User: The target is a DUF2508 domain-containing protein from Bacillota.

Target sequence: MDEKVAFPAIIEELITNAKGNTQAFRSAIDKDDKLFLSGKQLAYYEVLLTIHNRLVSADEELKDYGLDICLEKEIL

Starting nanobody, numbered sequentially along the chain: QVQLVESGGGPVEAGGSLRLSCAASGRNVDDLNVAWFRQAPGKEREFLSVLLKRFGLLSIADSVKGRFTMSRDPAKITVYLQMNGLKPEDTAVYYCAAVDELYVVGVYDPDEYDDWGQGTQVTVSS

Here is the predicted structure of the unmutated complex.
Amino acid sequence: MDEKVAFPAIIEELITNAKGNTQAFRSAIDKDDKLFLSGKQLAYYEVLLTIHNRLVSADEELKDYGLDICLEKEIL
Amino acid sequence: QVQLVESGGGPVEAGGSLRLSCAASGRNVDDLNVAWFRQAPGKEREFLSVLLKRFGLLSIADSVKGRFTMSRDPAKITVYLQMNGLKPEDTAVYYCAAVDELYVVGVYDPDEYDDWGQGTQVTVSS
């Protein structure tokens, strides 16, 4: 599969799933559930941040990958 | 509740460094989630970084990434913000904030923090 097609789609899916986890967190009542979902959210944030930093280091255009966003505001 | 006192601000030339301190009276800072925010004139409070008691350091502001770092002192009563490579756009009042329970979702939101310091002014000249 061509990485120029697959990689942006993978990133879009990760962002969608991270936002879904945010909704699950905001709907959770139980403290243990909230803690679990917080850990999961941190993992999504760290993965996306790693991808972002590697793209910047490679002089890639973040907008081509849907990462011209503020990860803190969008994912946390 | 905890009383927080910031110190270490002041004027500095561009390219310079400052270390801000946040002293938490009566509490071990390992039992708190402690964050740094800043507010430039006419702007909203900007989240910089947080040290989460459960999850460790989370430094997330792009504008300061690689230049600012957070730490605790070994006595666990003070949190620091080390600021390097300062730019005129870093001019702001810097605040520390704390809360007993904080989850990763919402760490950037000032309303999630119960206790705030008075702020310390940082002014970076060109």

All structures and outcomes here are computed predictions, untested by experiment.

Would Y103W in the nanobody help or hurt the interaction with the target?

Expert: Neither, really, according to the prediction. Y103, in the binder's CDR3 loop, lies against target F25, K34, L35 and S38. Tryptophan keeps the first three and reaches target K31 instead of S38. Elsewhere, binder S59 gains a hydrogen bond to target Y45, while binder R54 loses touch with target L35. This patch seems to accept either aromatic ring. The starting design remains the baseline.

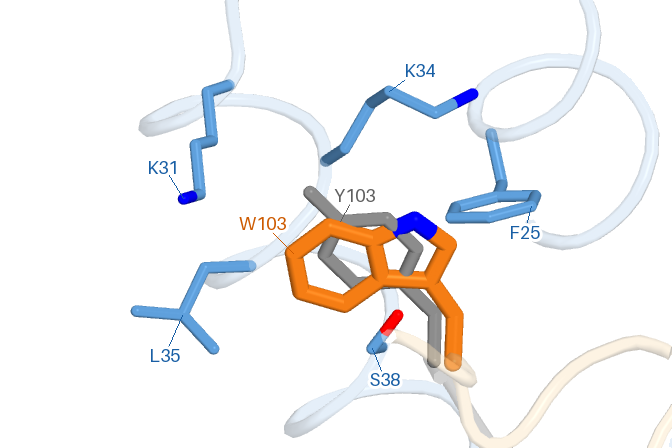
Close-up of Y103W, with the old side chain in gray, the new one in orange and target F25, K31, K34, L35 and S38 in blue. Dashes in these pictures mark polar contacts in a single prediction; only those that persist from model to model count as bonds in the text.

User: Suppose I introduce V105N. What happens to binding?

Expert: Predicted binding decreases, so valine stays. In CDR3, V105 rests against target F25 and Q41, whereas the asparagine variant cannot be placed reliably on the target. A polar amide is probably a poor substitute for a hydrophobic side chain beside a phenylalanine ring.

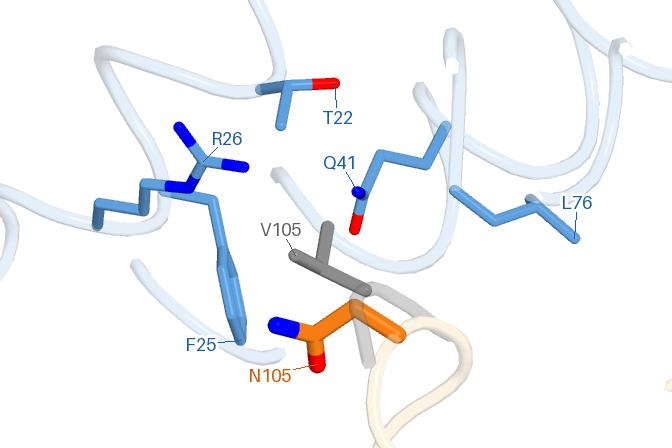
V105N is shown with target T22, F25, R26, Q41 and L76.

User: How would you classify the effect of V104Y on affinity: enhancing, neutral or detrimental?

Expert: Detrimental, as modelled. V104 of CDR3 sits among target S38, Q41, L42 and L76. With tyrosine there is no dependable bound arrangement to inspect, but its large ring may not fit a space that suits valine. The baseline is unchanged.

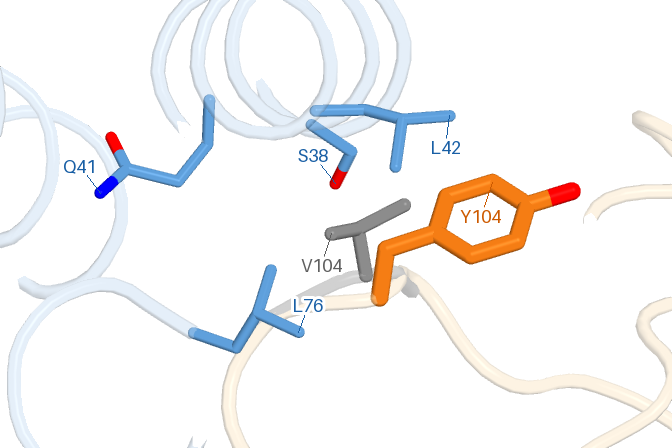
V104Y is shown with target S38, Q41, L42 and L76.

User: Tell me plainly whether G106N helps or harms binding.

Expert: It harms predicted binding and is dropped. G106, also in CDR3, only grazes target L76, and the variant's position on the target is uncertain. So slight a contact explains little. Glycine may matter because it takes up almost no room or permits a backbone bend that other residues resist.

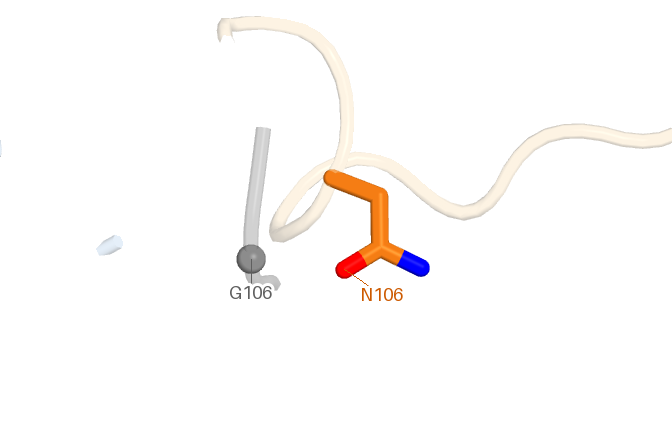
G106N is shown with no target residue near enough to be drawn.

User: So if I introduce R54G, does binding go down?

Expert: No, it is expected to hold steady. R54 in CDR2 leans on target L35, while glycine makes no lasting contact. Other contacts shift: binder F55 trades target G39 for E46, the binder's V104 backbone gains a hydrogen bond to target S38, binder Y108 meets target E72, and binder K65 loses its hydrogen bond to target N53. Either arginine contributes little or these shifts offset its loss. The baseline stays as it is.

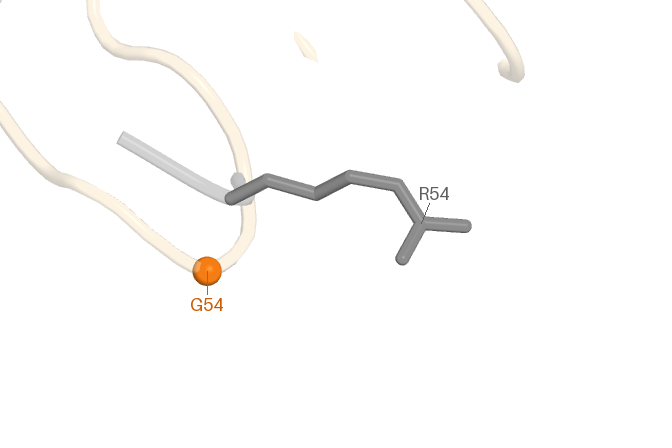
R54G is shown with the old binder laid onto the new pose and no target residue close enough to draw.

User: Would E101H help or hurt the interaction?

Expert: It is predicted to help, and this variant becomes the baseline. E101 in CDR3 forms a salt bridge with target K31, yet histidine has no consistent target partner. The gains appear elsewhere: binder S59 hydrogen-bonds to target E72, binder Y108 touches that same glutamate, and the binder's V104 backbone bonds to target S38. Meanwhile, binder R54 leaves target L35, and binder F55 leaves target G39 and L42.

The contacts do not clearly explain the improvement. An exposed salt bridge is often worth little, and giving this one up may let the binder settle differently.

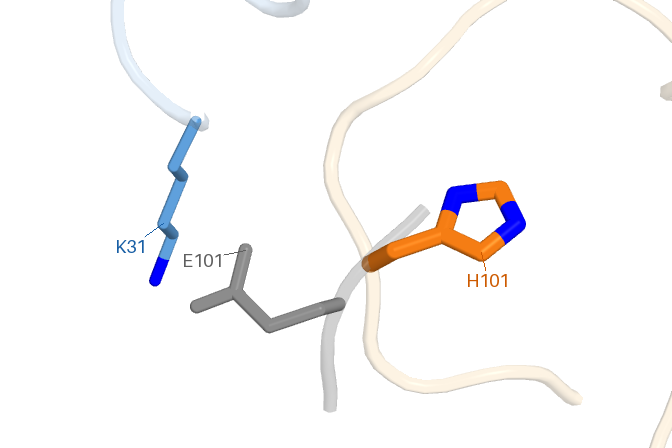
E101H is shown with target K31.

User: What happens to binding if I add Y108R?

Expert: Computed binding decreases, so the baseline keeps tyrosine. Y108 in CDR3 lies against target E72, K73 and L76, and the arginine variant has no trustworthy placement. Although arginine could in principle pair with target E72, it would bring positive charge near K73 and probably cover L76 less well than a ring does.

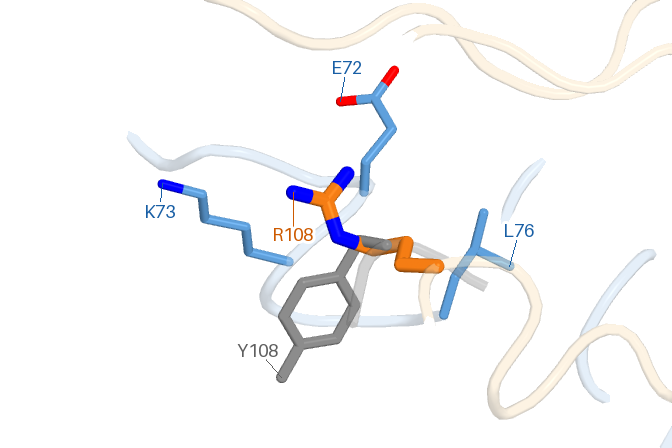
Y108R is shown with target E72, K73 and L76.

User: Is Y108W enhancing, neutral or detrimental for affinity?

Expert: Enhancing, in the prediction. Tryptophan keeps tyrosine's contacts with target E72, K73 and L76 and adds hydrogen bonding to the backbone of E72 and L76. A broader ring combined with that polar anchoring plausibly suits the end of the target chain. The baseline is now E101H+Y108W.

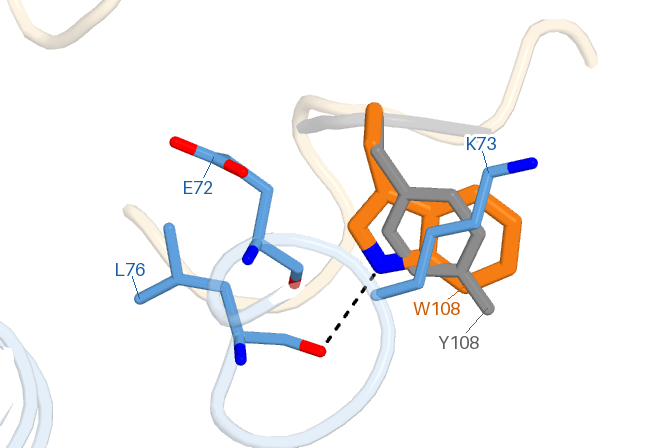
Y108W is shown with target E72, K73 and L76.

User: Plainly, does V104I help or harm?

Expert: It harms modelled binding severely and is not kept. Binder V104 nestles against target L42 and L76 while its backbone hydrogen-bonds to target S38. Isoleucine is just one carbon larger, yet no reliable complex emerges. Since both side chains are hydrophobic and branch next to the backbone, the likely problem is a tight limit on size.

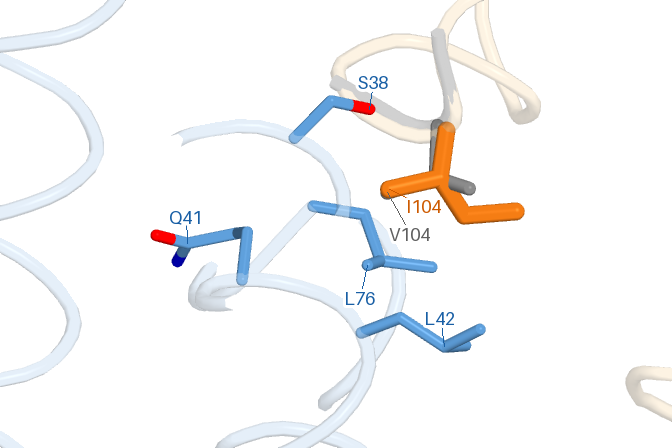
V104I is shown with target S38, Q41, L42 and L76.

User: If I introduce G106V, does binding go down?

Expert: Yes, it is predicted to drop sharply, so glycine stays. Binder G106 merely brushes target L76, and with valine the binding arrangement is unresolved. Both a polar and a hydrophobic replacement fare worse here, which suggests a need for space or for glycine's backbone freedom.

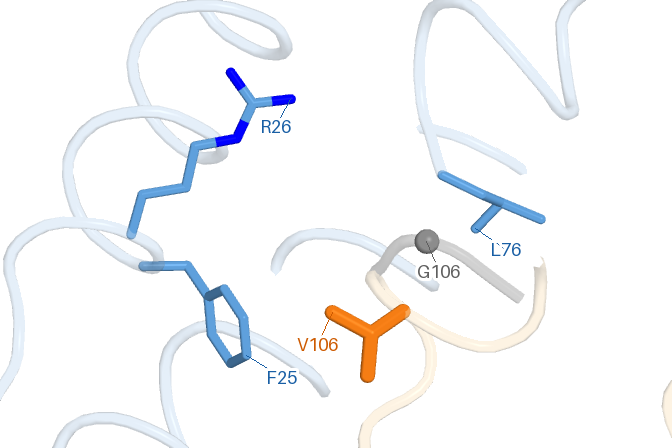
G106V is shown with target F25, R26 and L76.

User: Would V104L help or hurt?

Expert: It is expected to hurt a great deal, leaving the baseline unchanged. Valine touches target L42 and L76 and bonds through its backbone to target S38, while the leucine variant finds no convincing fit. Leucine is the size of isoleucine but branches farther out, so moving the extra bulk apparently does not make room for it.

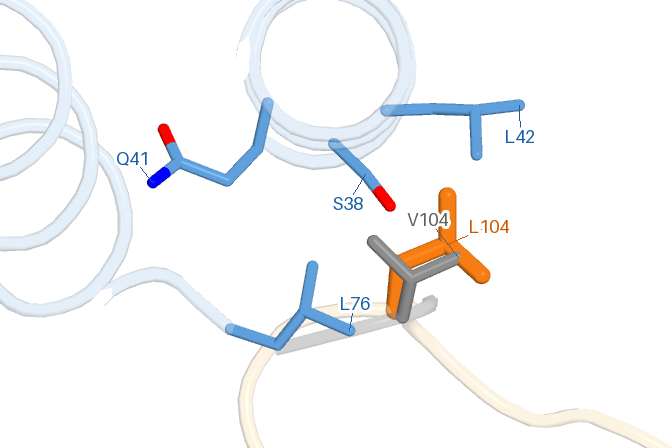
V104L is shown with target S38, Q41, L42 and L76.

User: Say I introduce R54W. What happens to binding?

Expert: Predicted binding increases greatly, making R54W+E101H+Y108W the baseline. R54 has no persistent target contact in the previous baseline, whereas tryptophan settles against target L35. Nearby, binder F55 gains target Y45 and E46. Target E72 now meets binder L58, losing its hydrogen bond to binder S59 and its packing against binder W108.

A broad ring suits a leucine surface and may help seat the rest of CDR2. Glycine makes little difference here in the starting design, so the gain probably comes from adding the ring more than from removing arginine.

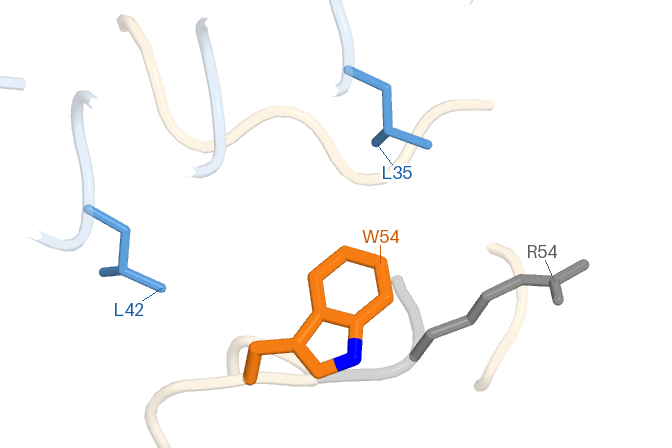
R54W is shown with target L35 and L42, with the old binder laid onto the new pose.

User: Classify V104T for me: enhancing, neutral or detrimental?

Expert: Strongly detrimental to computed affinity, so valine is retained. Threonine keeps the backbone hydrogen bond to target S38 and the contact with target L42, and even adds hydrogen bonding to S38. However, it loses target L76, and binder W54 comes off target L35. Threonine is close to valine in shape, with a hydroxyl replacing a methyl group, so the new bonds apparently cannot repay the lost hydrophobic contact.

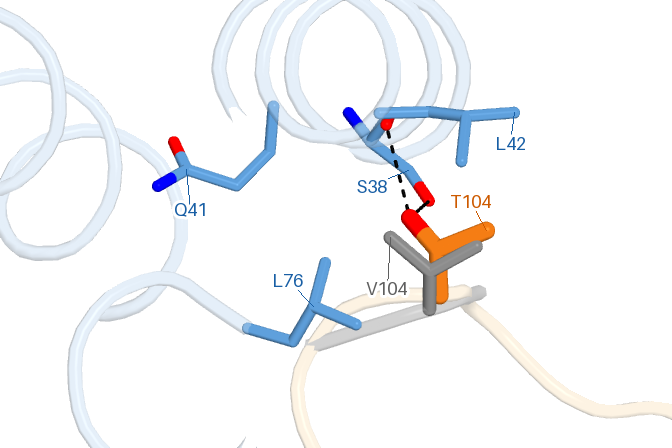
V104T is shown with target S38, Q41, L42 and L76.

User: Tell me plainly whether W108M helps or harms.

Expert: It harms binding in the model, and tryptophan stays. Binder W108 lies against target K73 and L76 and hydrogen-bonds to the backbone of target E72 and L76. Methionine touches target E72 and K73 but gives up L76 and those hydrogen bonds. Its flexible side chain has neither a flat face nor a hydrogen-bond donor, so hydrophobicity alone seems insufficient.

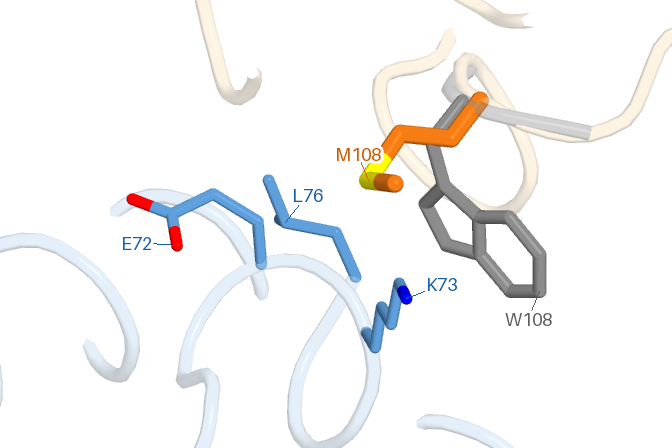
W108M is shown with target E72, K73 and L76.

User: And with W108R, does binding go down?

Expert: Yes, predicted binding falls steeply, and the baseline holds. Tryptophan engages target E72, K73 and L76, but where the arginine variant would sit is unclear. Arginine can donate hydrogen bonds, so this result, like Y108R, suggests that the site also needs an uncharged aromatic surface.

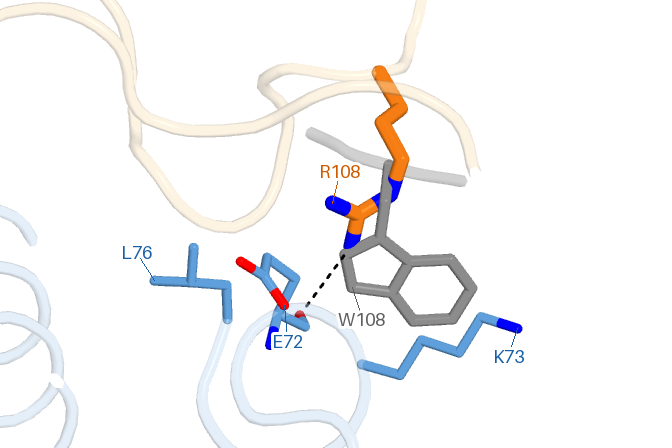
W108R is shown with target E72, K73 and L76.

User: Would F55Y help or hurt the interaction?

Expert: It is predicted to hurt badly and is not carried forward. F55 in CDR2 sits among target L42, Y45, E46 and L49. Tyrosine keeps L42 and E46 and hydrogen-bonds to the latter, but loses Y45 and L49. Binder W54 also leaves target L35, and binder L58 leaves target E72 and L76, although binder S59 gains target E72 and binder V104 presses against target S38. Accommodating the hydroxyl may pull CDR2 away from its hydrophobic contacts.

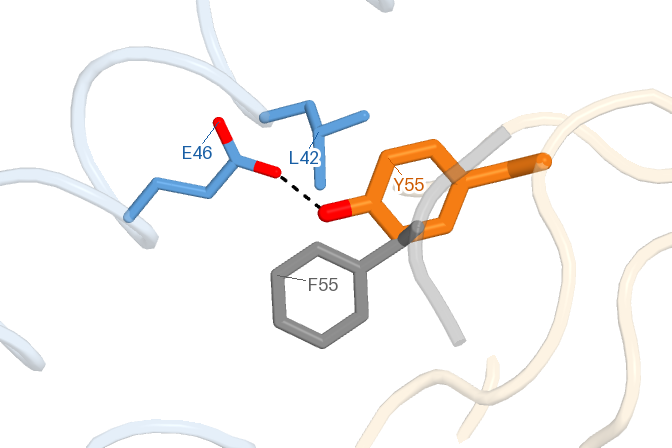
F55Y is shown with target L42 and E46, with the old binder laid onto the new pose.

User: What happens to binding with V105W?

Expert: Modelled binding decreases greatly, so valine stays. Binder V105 contacts target F25 and Q41, and the tryptophan variant yields no credible placement. The large ring probably crowds the site. Taken with V105N, this points to a preference for a side chain that is both small and nonpolar.

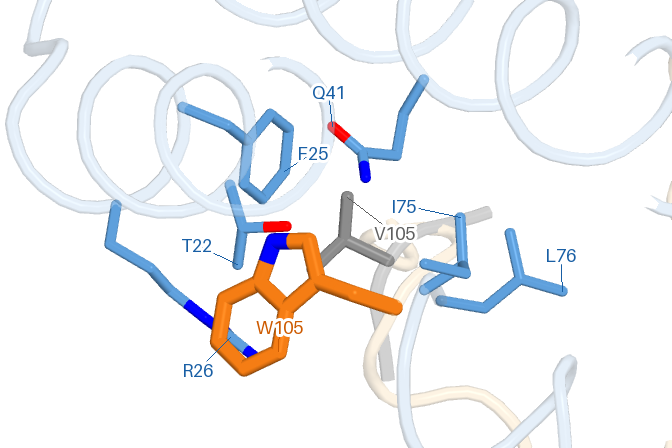
V105W is shown with target T22, F25, R26, Q41, I75 and L76, with the variant laid onto the earlier design's pose.

User: Which design comes out best overall, and what does this target want from a binder?

Expert: R54W+E101H+Y108W is predicted to bind far better than the starting nanobody, and its interface is modelled with confidence.

Final sequence: QVQLVESGGGPVEAGGSLRLSCAASGRNVDDLNVAWFRQAPGKEREFLSVLLKWFGLLSIADSVKGRFTMSRDPAKITVYLQMNGLKPEDTAVYYCAAVDHLYVVGVWDPDEYDDWGQGTQVTVSS

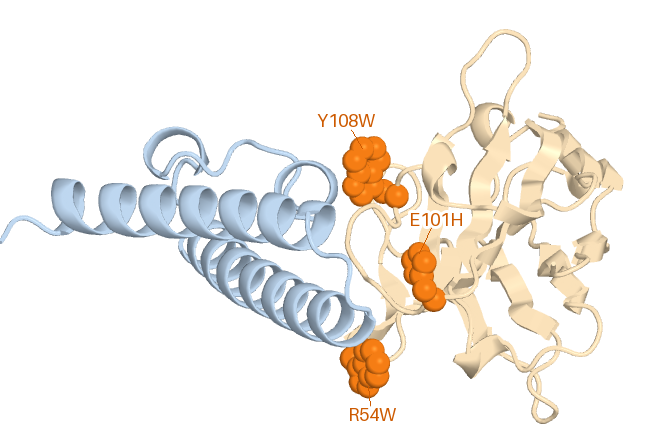
The whole final complex is shown with the target in pale blue, the binder in pale orange and the side chains that differ from the start as orange spheres.

The predictions favor a compact CDR3 center flanked by aromatic residues. At that center, binder position 104 prefers valine against target L42 and L76, with its backbone bonded to target S38. Binder position 105 prefers valine beside target F25 and Q41, and position 106 prefers glycine.

On the flanks, binder position 103 accepts tyrosine or tryptophan against target F25, K34 and L35. Binder position 108 does best with tryptophan, which covers target K73 and L76 and bonds to the nearby backbone. In CDR2, the favored residues are W54 against target L35 and F55 against target L42, Y45, E46 and L49. Histidine is preferred to glutamate at binder position 101, despite the lost salt bridge.

Other contacts are untested by substitution: binder L58 meets target Y45, E72 and L76, binder I60 meets target C70, E72 and K73, and binder E112 forms a salt bridge with target R26.

In the binder, the predictions argue against added bulk or polarity at 104 and 105, replacing glycine at 106, and arginine or methionine at 108. They also disfavor hydroxyls at 55 and 104, where a new hydrogen bond comes at the expense of hydrophobic packing.